# Editing a nanobody against ribosomal protein eL20

The target was eL20, a protein of the large ribosomal subunit, from a Euryarchaeota archaeon. The sequence used may represent a single domain.

Target sequence: MPMKVFRVKGTFPMGRSRKQPFEKEIAAEDEARAREILMSDLGSKHGAPRRRITIASVEEVSPAEVTSSLARAKAGIE

Starting nanobody (VHH): QVQLVESGGGLVQAGGSLRLSCAASGRTDNIYLMGWFRQAPGKERDIVAAILWASGNPYYADSVKGRFTISRDNAKNTVYLQMNSLKPEDTAVYYCNAITYHPGTGEIKGSWGQGTQVTVSS

Co-folded model of the target and the binder:
């Protein structure tokens, strides 16, 4: 199966009363795998339990958009 | 990590043609796409064309459609940009780009070549 890139958006709990928005691009074979990767990442990095993570959208990102987004991020990351 | 080496740039008259090449080495088994960007003096680096590595499906910026063709040779891990009907506004440094992914974590990364100058004179 060819890899795709998904943009996953939603919220997770941060602190006592606030929901932290997130947006992340994930390479995965399908939407279900992209969700699983994200849920594991948020649990690992932020201690967010899966039941408190809200995924608002999962959208496939076009190859042209992936390239443009990473080009801008690369310039800032260095 | 993927290393990218560009070649094929140079000076050409308007209406002419050039063919750019970019050879990938290193970890080439997890390439999502390869592509070309260009940067003219005082401007941001803009996408020119990209090609999905597995399928070979191409994508083009509107400014180059019908004039530029992106292609790949999987056996040589090389992407090409055939540039026809060149115009002075195509003058820029052209950069090869590769987007790779980590198969276990889905993490994506971009790699860049050194750039090759293309100059189109009137």
């Amino acid at each position: 199966m060819p890899m795709k890139v998904f943009r996953v958006k939603g919220t997770f709990p941060m602190g006592r009363s606030r929901k932290q928005p997130f947006e992340k691009e994930i390479a995965a074979e399908d939407e279900a795998r992209a969700r699983e990767i994200l849920m594991s990442d948020l649990g690992s990095k932020h201690g967010a339990p899966r039941r408190r993570i809200t995924i608002a959208s999962v959208e496939e990102v076009s190859p042209a958009e992936v390239t443009s987004s990473l080009a801008r991020a690369k310039a800032g990351i260095e | 990590q993927v290393q990218l080496v560009e070649s094929g740039g140079g000076l050409v008259q308007a209406g002419g043609s050039l063919r750019l090449s970019c050879a990938a080495s290193g970890r080439t088994d997890n390439i999502y796409l390869m592509g070309w960007f260009r940067q003219a003096p005082g401007k941001e680096r803009d996408i020119v064309a990209a090609i999905l590595w597995a399928s070979g499906n191409p994508y083009y910026a509107d400014s180059v459609k019908g004039r530029f063709t992106i292609s790949r040779d999987n056996a040589k891990n090389t992407v090409y940009l055939q540039m026809n009907s060149l115009k002075p506004e195509d003058t820029a440094v052209y950069y090869c780009n590769a987007i790779t992914y980590h198969p276990g974590t889905g993490e994506i990364k971009g790699s860049w070549g050194q750039g090759t100058q293309v100059t189109v004179s009137s």

Residues are numbered sequentially along each chain, not by an antibody scheme. The site combined a strand surface, including target V5, E25 and A27 with loop residue M3 nearby, and a helical stretch around target P63, V66, T67 and A71. The nanobody's CDR3 lay against the strands, while CDR2 and the framework met the helical stretch.

All structures and effects on binding described here were computed, and none was measured. Each candidate was made from the baseline, meaning the best design so far, and compared with it. Edits always refer to the binder.

## 1. K109->H

K109->H, in CDR3, was predicted to be neutral. Neither lysine nor histidine made steady contact with the target, so the positive charge apparently contributed little. The starting design remained the baseline.

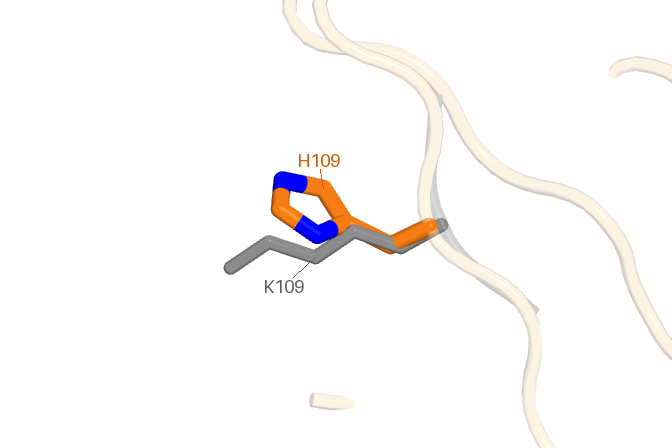
K109->H, with no target residue near enough to draw; close-ups show the old side chain in gray, the new one in orange and target residues in blue. Throughout, dashed lines are the polar contacts of just the one model drawn; the text goes by what most predictions agree on, which may be fewer bonds.

## 2. Y101->V

Y101->V, also in CDR3, scored below the baseline and was dropped. The tyrosine had rested against target M3 and A27. With the shorter, beta-branched valine, the model could not place the binder reliably, leaving no new contacts to interpret.

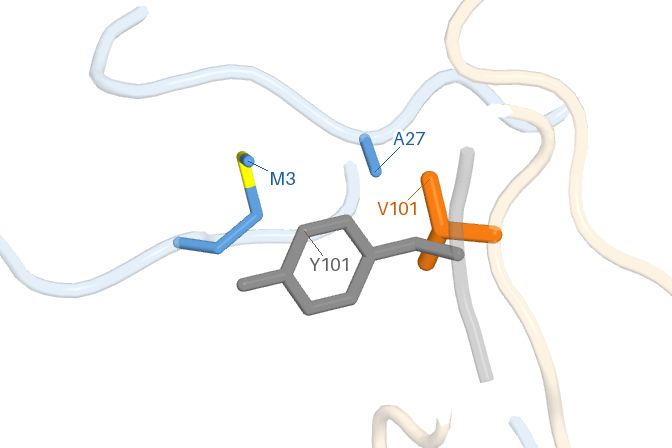
Y101->V beside target M3 and A27.

## 3. Y101->F

With Y101->F, predicted binding was essentially unchanged. Phenylalanine kept the ring and the contacts with target M3 and A27, suggesting that the hydroxyl mattered little against these nonpolar residues. Tyrosine was retained.

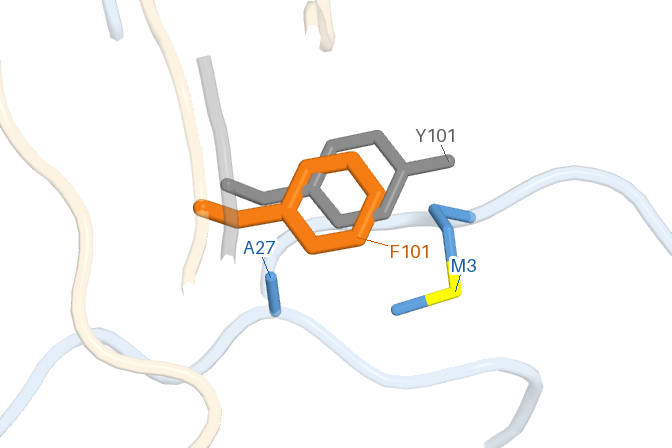
Y101->F beside target M3 and A27.

## 4. T100->S

The CDR3 edit T100->S scored level with the baseline and was not kept. It removed a methyl group from a position where neither side chain consistently reached the target.

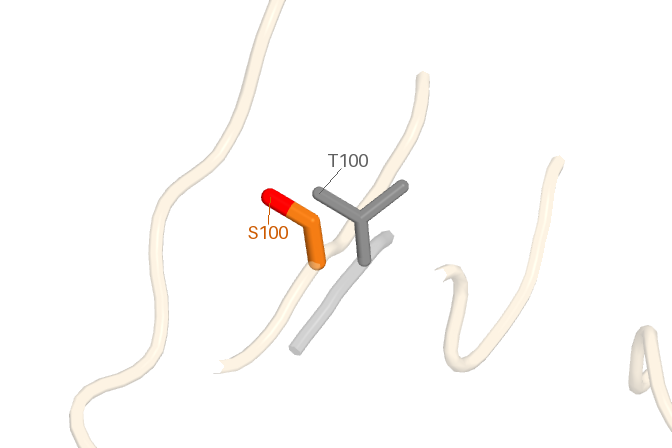
T100->S, with no target residue within drawing range.

## 5. Y101->G

Y101->G came out about even in the prediction. Glycine only grazed target M3 and A27, while binder I108 gained contact with target I26. The ring was therefore dispensable, and its loss alone cannot account for the valine result. Perhaps the loop accommodated glycine better than a beta-branched residue, but the contacts do not settle this. Y101 stayed.

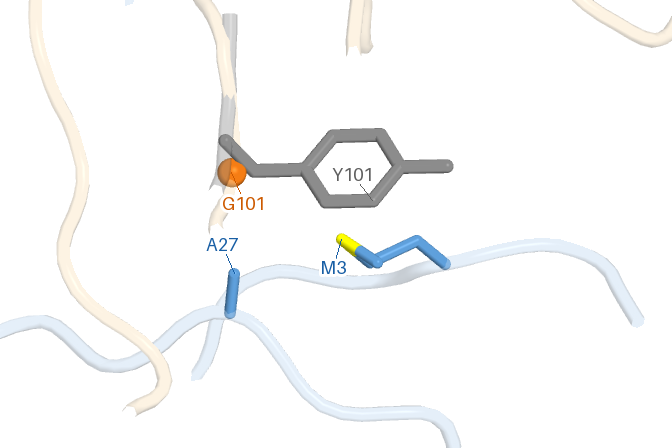
Y101->G beside target M3 and A27.

## 6. G110->V

G110->V, in CDR3, scored above the baseline. Glycine had only brushed target K74, whereas valine settled against it, and binder I108 picked up contact with target I26. Lysine has a long hydrocarbon stem beneath its charged tip, so the gain plausibly came from added nonpolar contact. This candidate became the baseline.

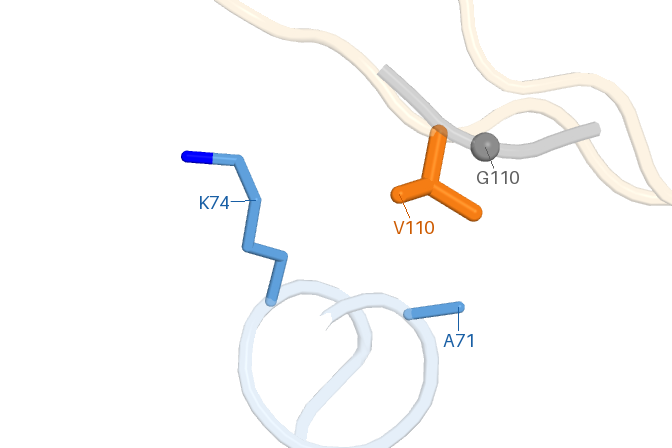
G110->V beside target A71 and K74.

## 7. A54->E

A54->E, in CDR2, made no appreciable difference to predicted binding. Alanine had no steady partner, and the longer glutamate just reached target M1, P2 and M3 without forming a salt bridge. Binder I108 lost its contact with target I26, at no evident cost. The edit was not kept.

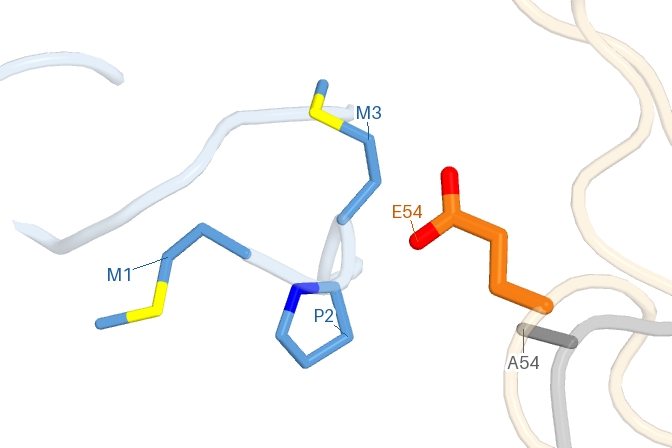
A54->E near target M1, P2 and M3.

## 8. G104->R

The CDR3 edit G104->R was computed to be neutral. Glycine had made no steady contact, while the new residue formed a hydrogen bond to target R33 involving the backbone. Any benefit may have been offset by bringing like charges together. The baseline stood.

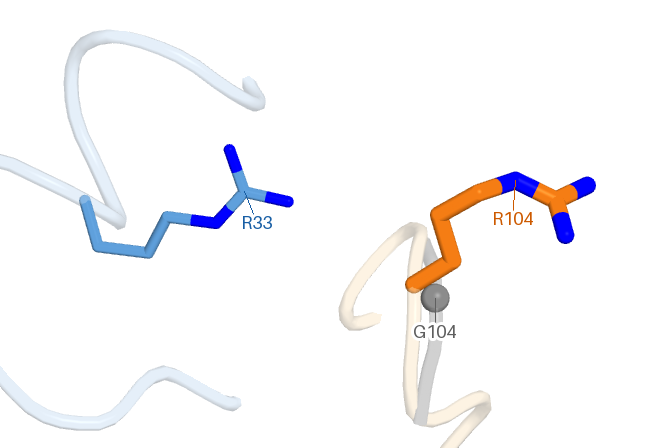
G104->R near target R33.

## 9. L33->A

With L33->A, in CDR1, predicted binding was much stronger. Leucine had lightly touched target P63, V66 and T67, and alanine kept only a faint contact with T67. The telling changes lay elsewhere: binder F37 gained contact with target S68, and binder I99 with T67. Meanwhile, binder I47 lost T67 and binder I108 lost I26.

A reasonable inference is that leucine had been in the way, and trimming it let the helix seat better against the surrounding residues. The new baseline carried both G110->V and L33->A.

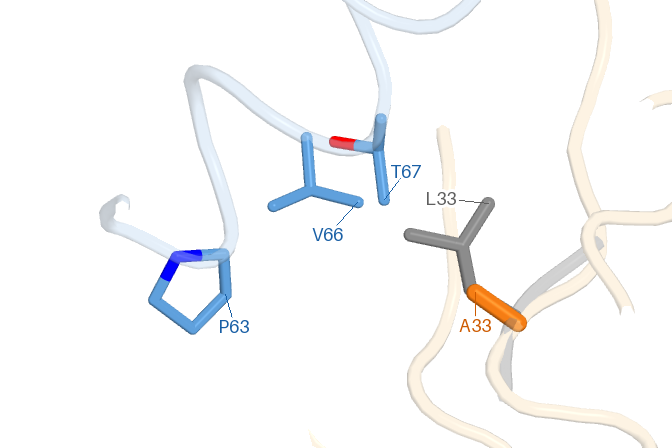
L33->A beside target P63, V66 and T67.

## 10. I99->G

I99->G, in CDR3, came out far behind in the prediction and was discarded. Isoleucine had nestled against target V66, T67 and A71, and without it the model found no dependable binding arrangement. The edit probably removed a central hydrophobic support for the helix, although glycine's flexibility may also have unsettled the loop.

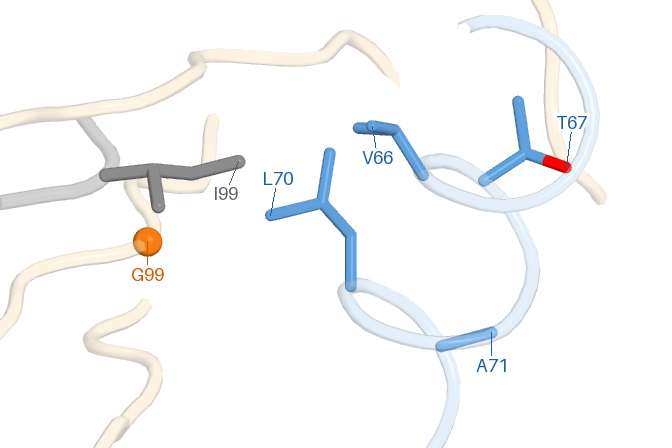
I99->G beside target V66, T67, L70 and A71.

## 11. A50->F

The CDR2 edit A50->F was predicted to be strongly deleterious. Alanine had sat against target T67, but phenylalanine met P63 and A64 instead, and the whole binder shifted. Binder Y32 traded target V66 for K4 and P63, and binder A33 also reached P63. Binder F37 lost target S68, and the salt bridge from binder E44 to target R72 broke.

The ring seemed too large for the space beside T67, and the new contacts evidently did not compensate. A50 was retained.

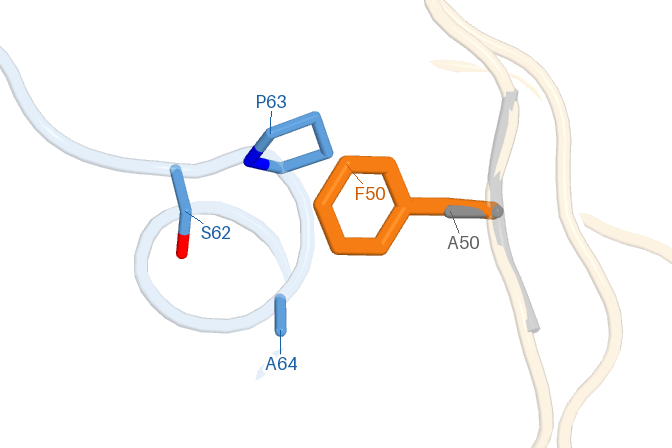
A50->F near target S62, P63 and A64, with the old binder overlaid on the new pose.

## 12. I108->L

I108->L, in CDR3, scored on a par with the baseline. Both isomers lay against target V5, E25 and K74, which suggests that this patch accepted a medium-sized aliphatic side chain with either branching pattern. Isoleucine stayed.

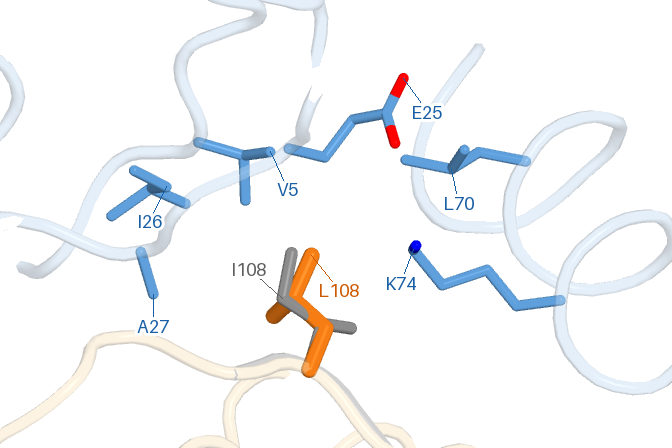
I108->L among target V5, E25, I26, A27, L70 and K74.

## 13. A54->E

Tried on the baseline that now carried A33, A54->E was again predicted to be neutral. Glutamate merely skimmed target P2, where alanine had no steady contact. This position appeared peripheral in both backgrounds, and the edit was set aside.

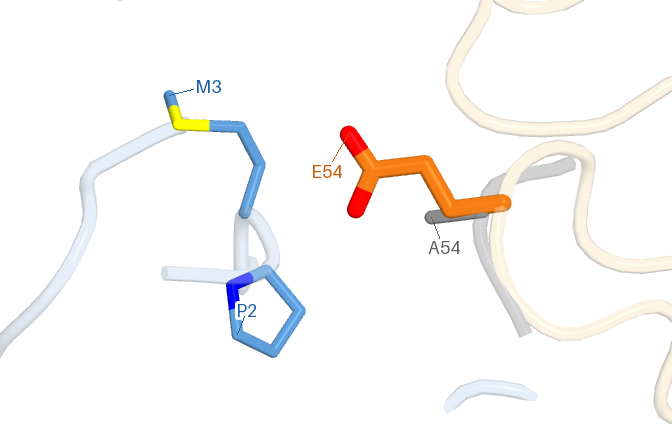
A54->E near target P2 and M3.

## 14. G104->R

Repeating G104->R on the current baseline left predicted binding about the same. Glycine and arginine both made only glancing contact with target R33 and I37. The hydrogen bond from candidate 8 did not recur, so it was probably not a robust feature. Glycine was retained.

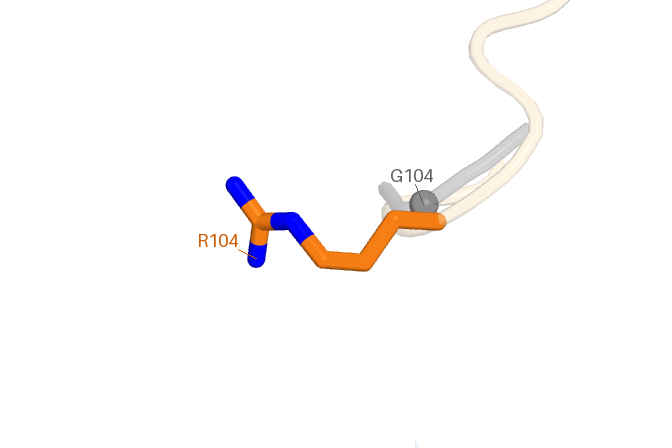
G104->R, with no target residue close enough to be shown.

## 15. Y59->Q

Y59->Q, in CDR2, was computed to be highly unfavorable. Tyrosine had pressed against target P63 and A64, whereas glutamine only brushed S62, P63 and A64. The binder shifted with the same gains and losses elsewhere as in candidate 11, including loss of the binder F37 contact with target S68 and the binder E44 salt bridge to target R72.

Aromatic rings stack well against proline, and a flexible, polar glutamine probably could not hold this end of the helical stretch in place. The edit was rejected.

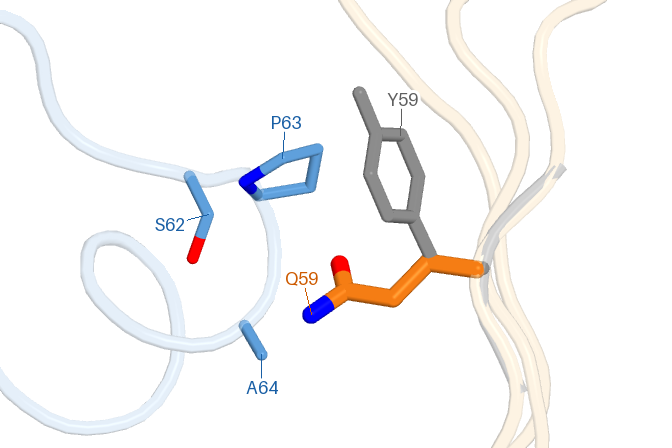
Y59->Q near target S62, P63 and A64, with the old binder superimposed on the new pose.

## 16. K109->R

K109->R, in CDR3, came out neither ahead nor behind in the prediction. Like lysine and histidine before it, arginine found no steady partner on the target. The baseline was unchanged.

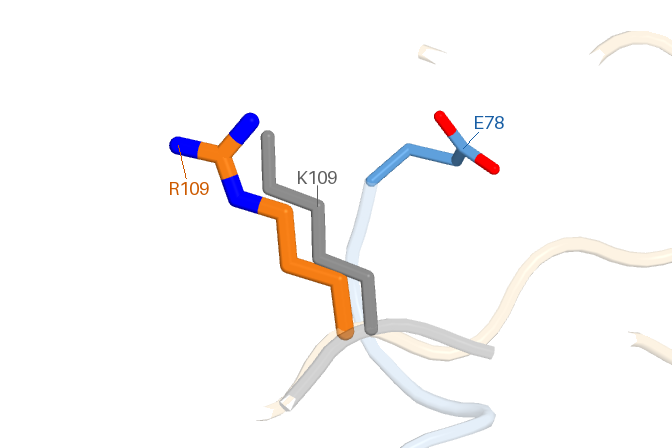
K109->R near target E78.

## 17. G104->A

For G104->A, in CDR3, the computed effect was negligible. Alanine grazed target R33 and I37 just as glycine had, consistent with a tolerant position at the edge of the interface. The edit was not carried forward.

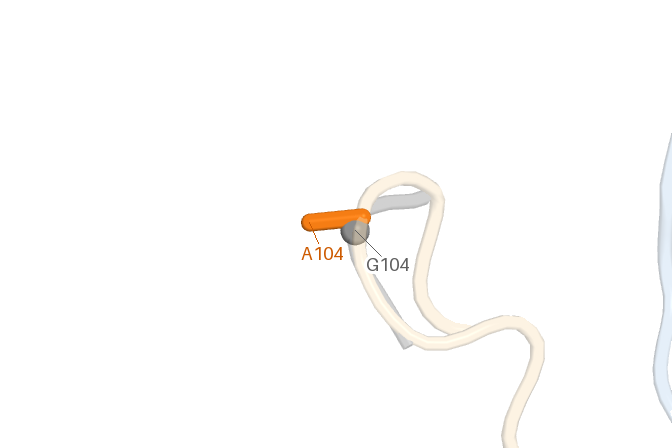
G104->A, with no target residue near enough to appear.

## The final design and what the predictions favor

The best design was candidate 9, carrying L33->A and G110->V. It scored far above the starting nanobody, and its interface was predicted with moderate confidence.

Final sequence: QVQLVESGGGLVQAGGSLRLSCAASGRTDNIYAMGWFRQAPGKERDIVAAILWASGNPYYADSVKGRFTISRDNAKNTVYLQMNSLKPEDTAVYYCNAITYHPGTGEIKVSWGQGTQVTVSS

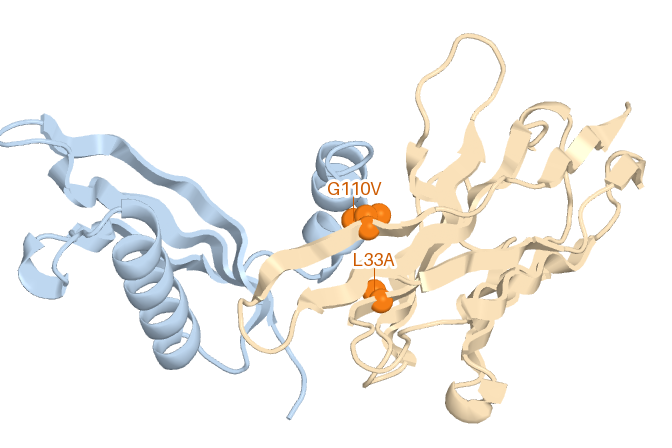
The final complex, with the target in pale blue, the binder in pale orange and the side chains that differ from the start as orange spheres.

The predictions favor a close fit along the target's helical stretch. On the binder, that meant hydrophobic bulk at I99 against target V66, T67 and A71, an aromatic ring at Y59 against P63 and A64, and small side chains at positions 33 and 50 beside T67. Valine was preferred over glycine at binder position 110, where it finally rested on target A71.

Other modelled contacts supported this fit, though no edit tested them directly. Binder F37 and I47 met target S68, binder E44 and D46 formed salt bridges with target R72, and binder G106 made a backbone-to-backbone hydrogen bond with target A27.

Near the strands, the predictions allow isoleucine or leucine at binder position 108, and tyrosine, phenylalanine or glycine at 101. Positions 54, 100, 104 and 109 were indifferent to the edits tried. The changes they disfavor are valine at 101 and, most strongly, bulk at 33 or 50, glycine at 99 and glutamine in place of the ring at 59.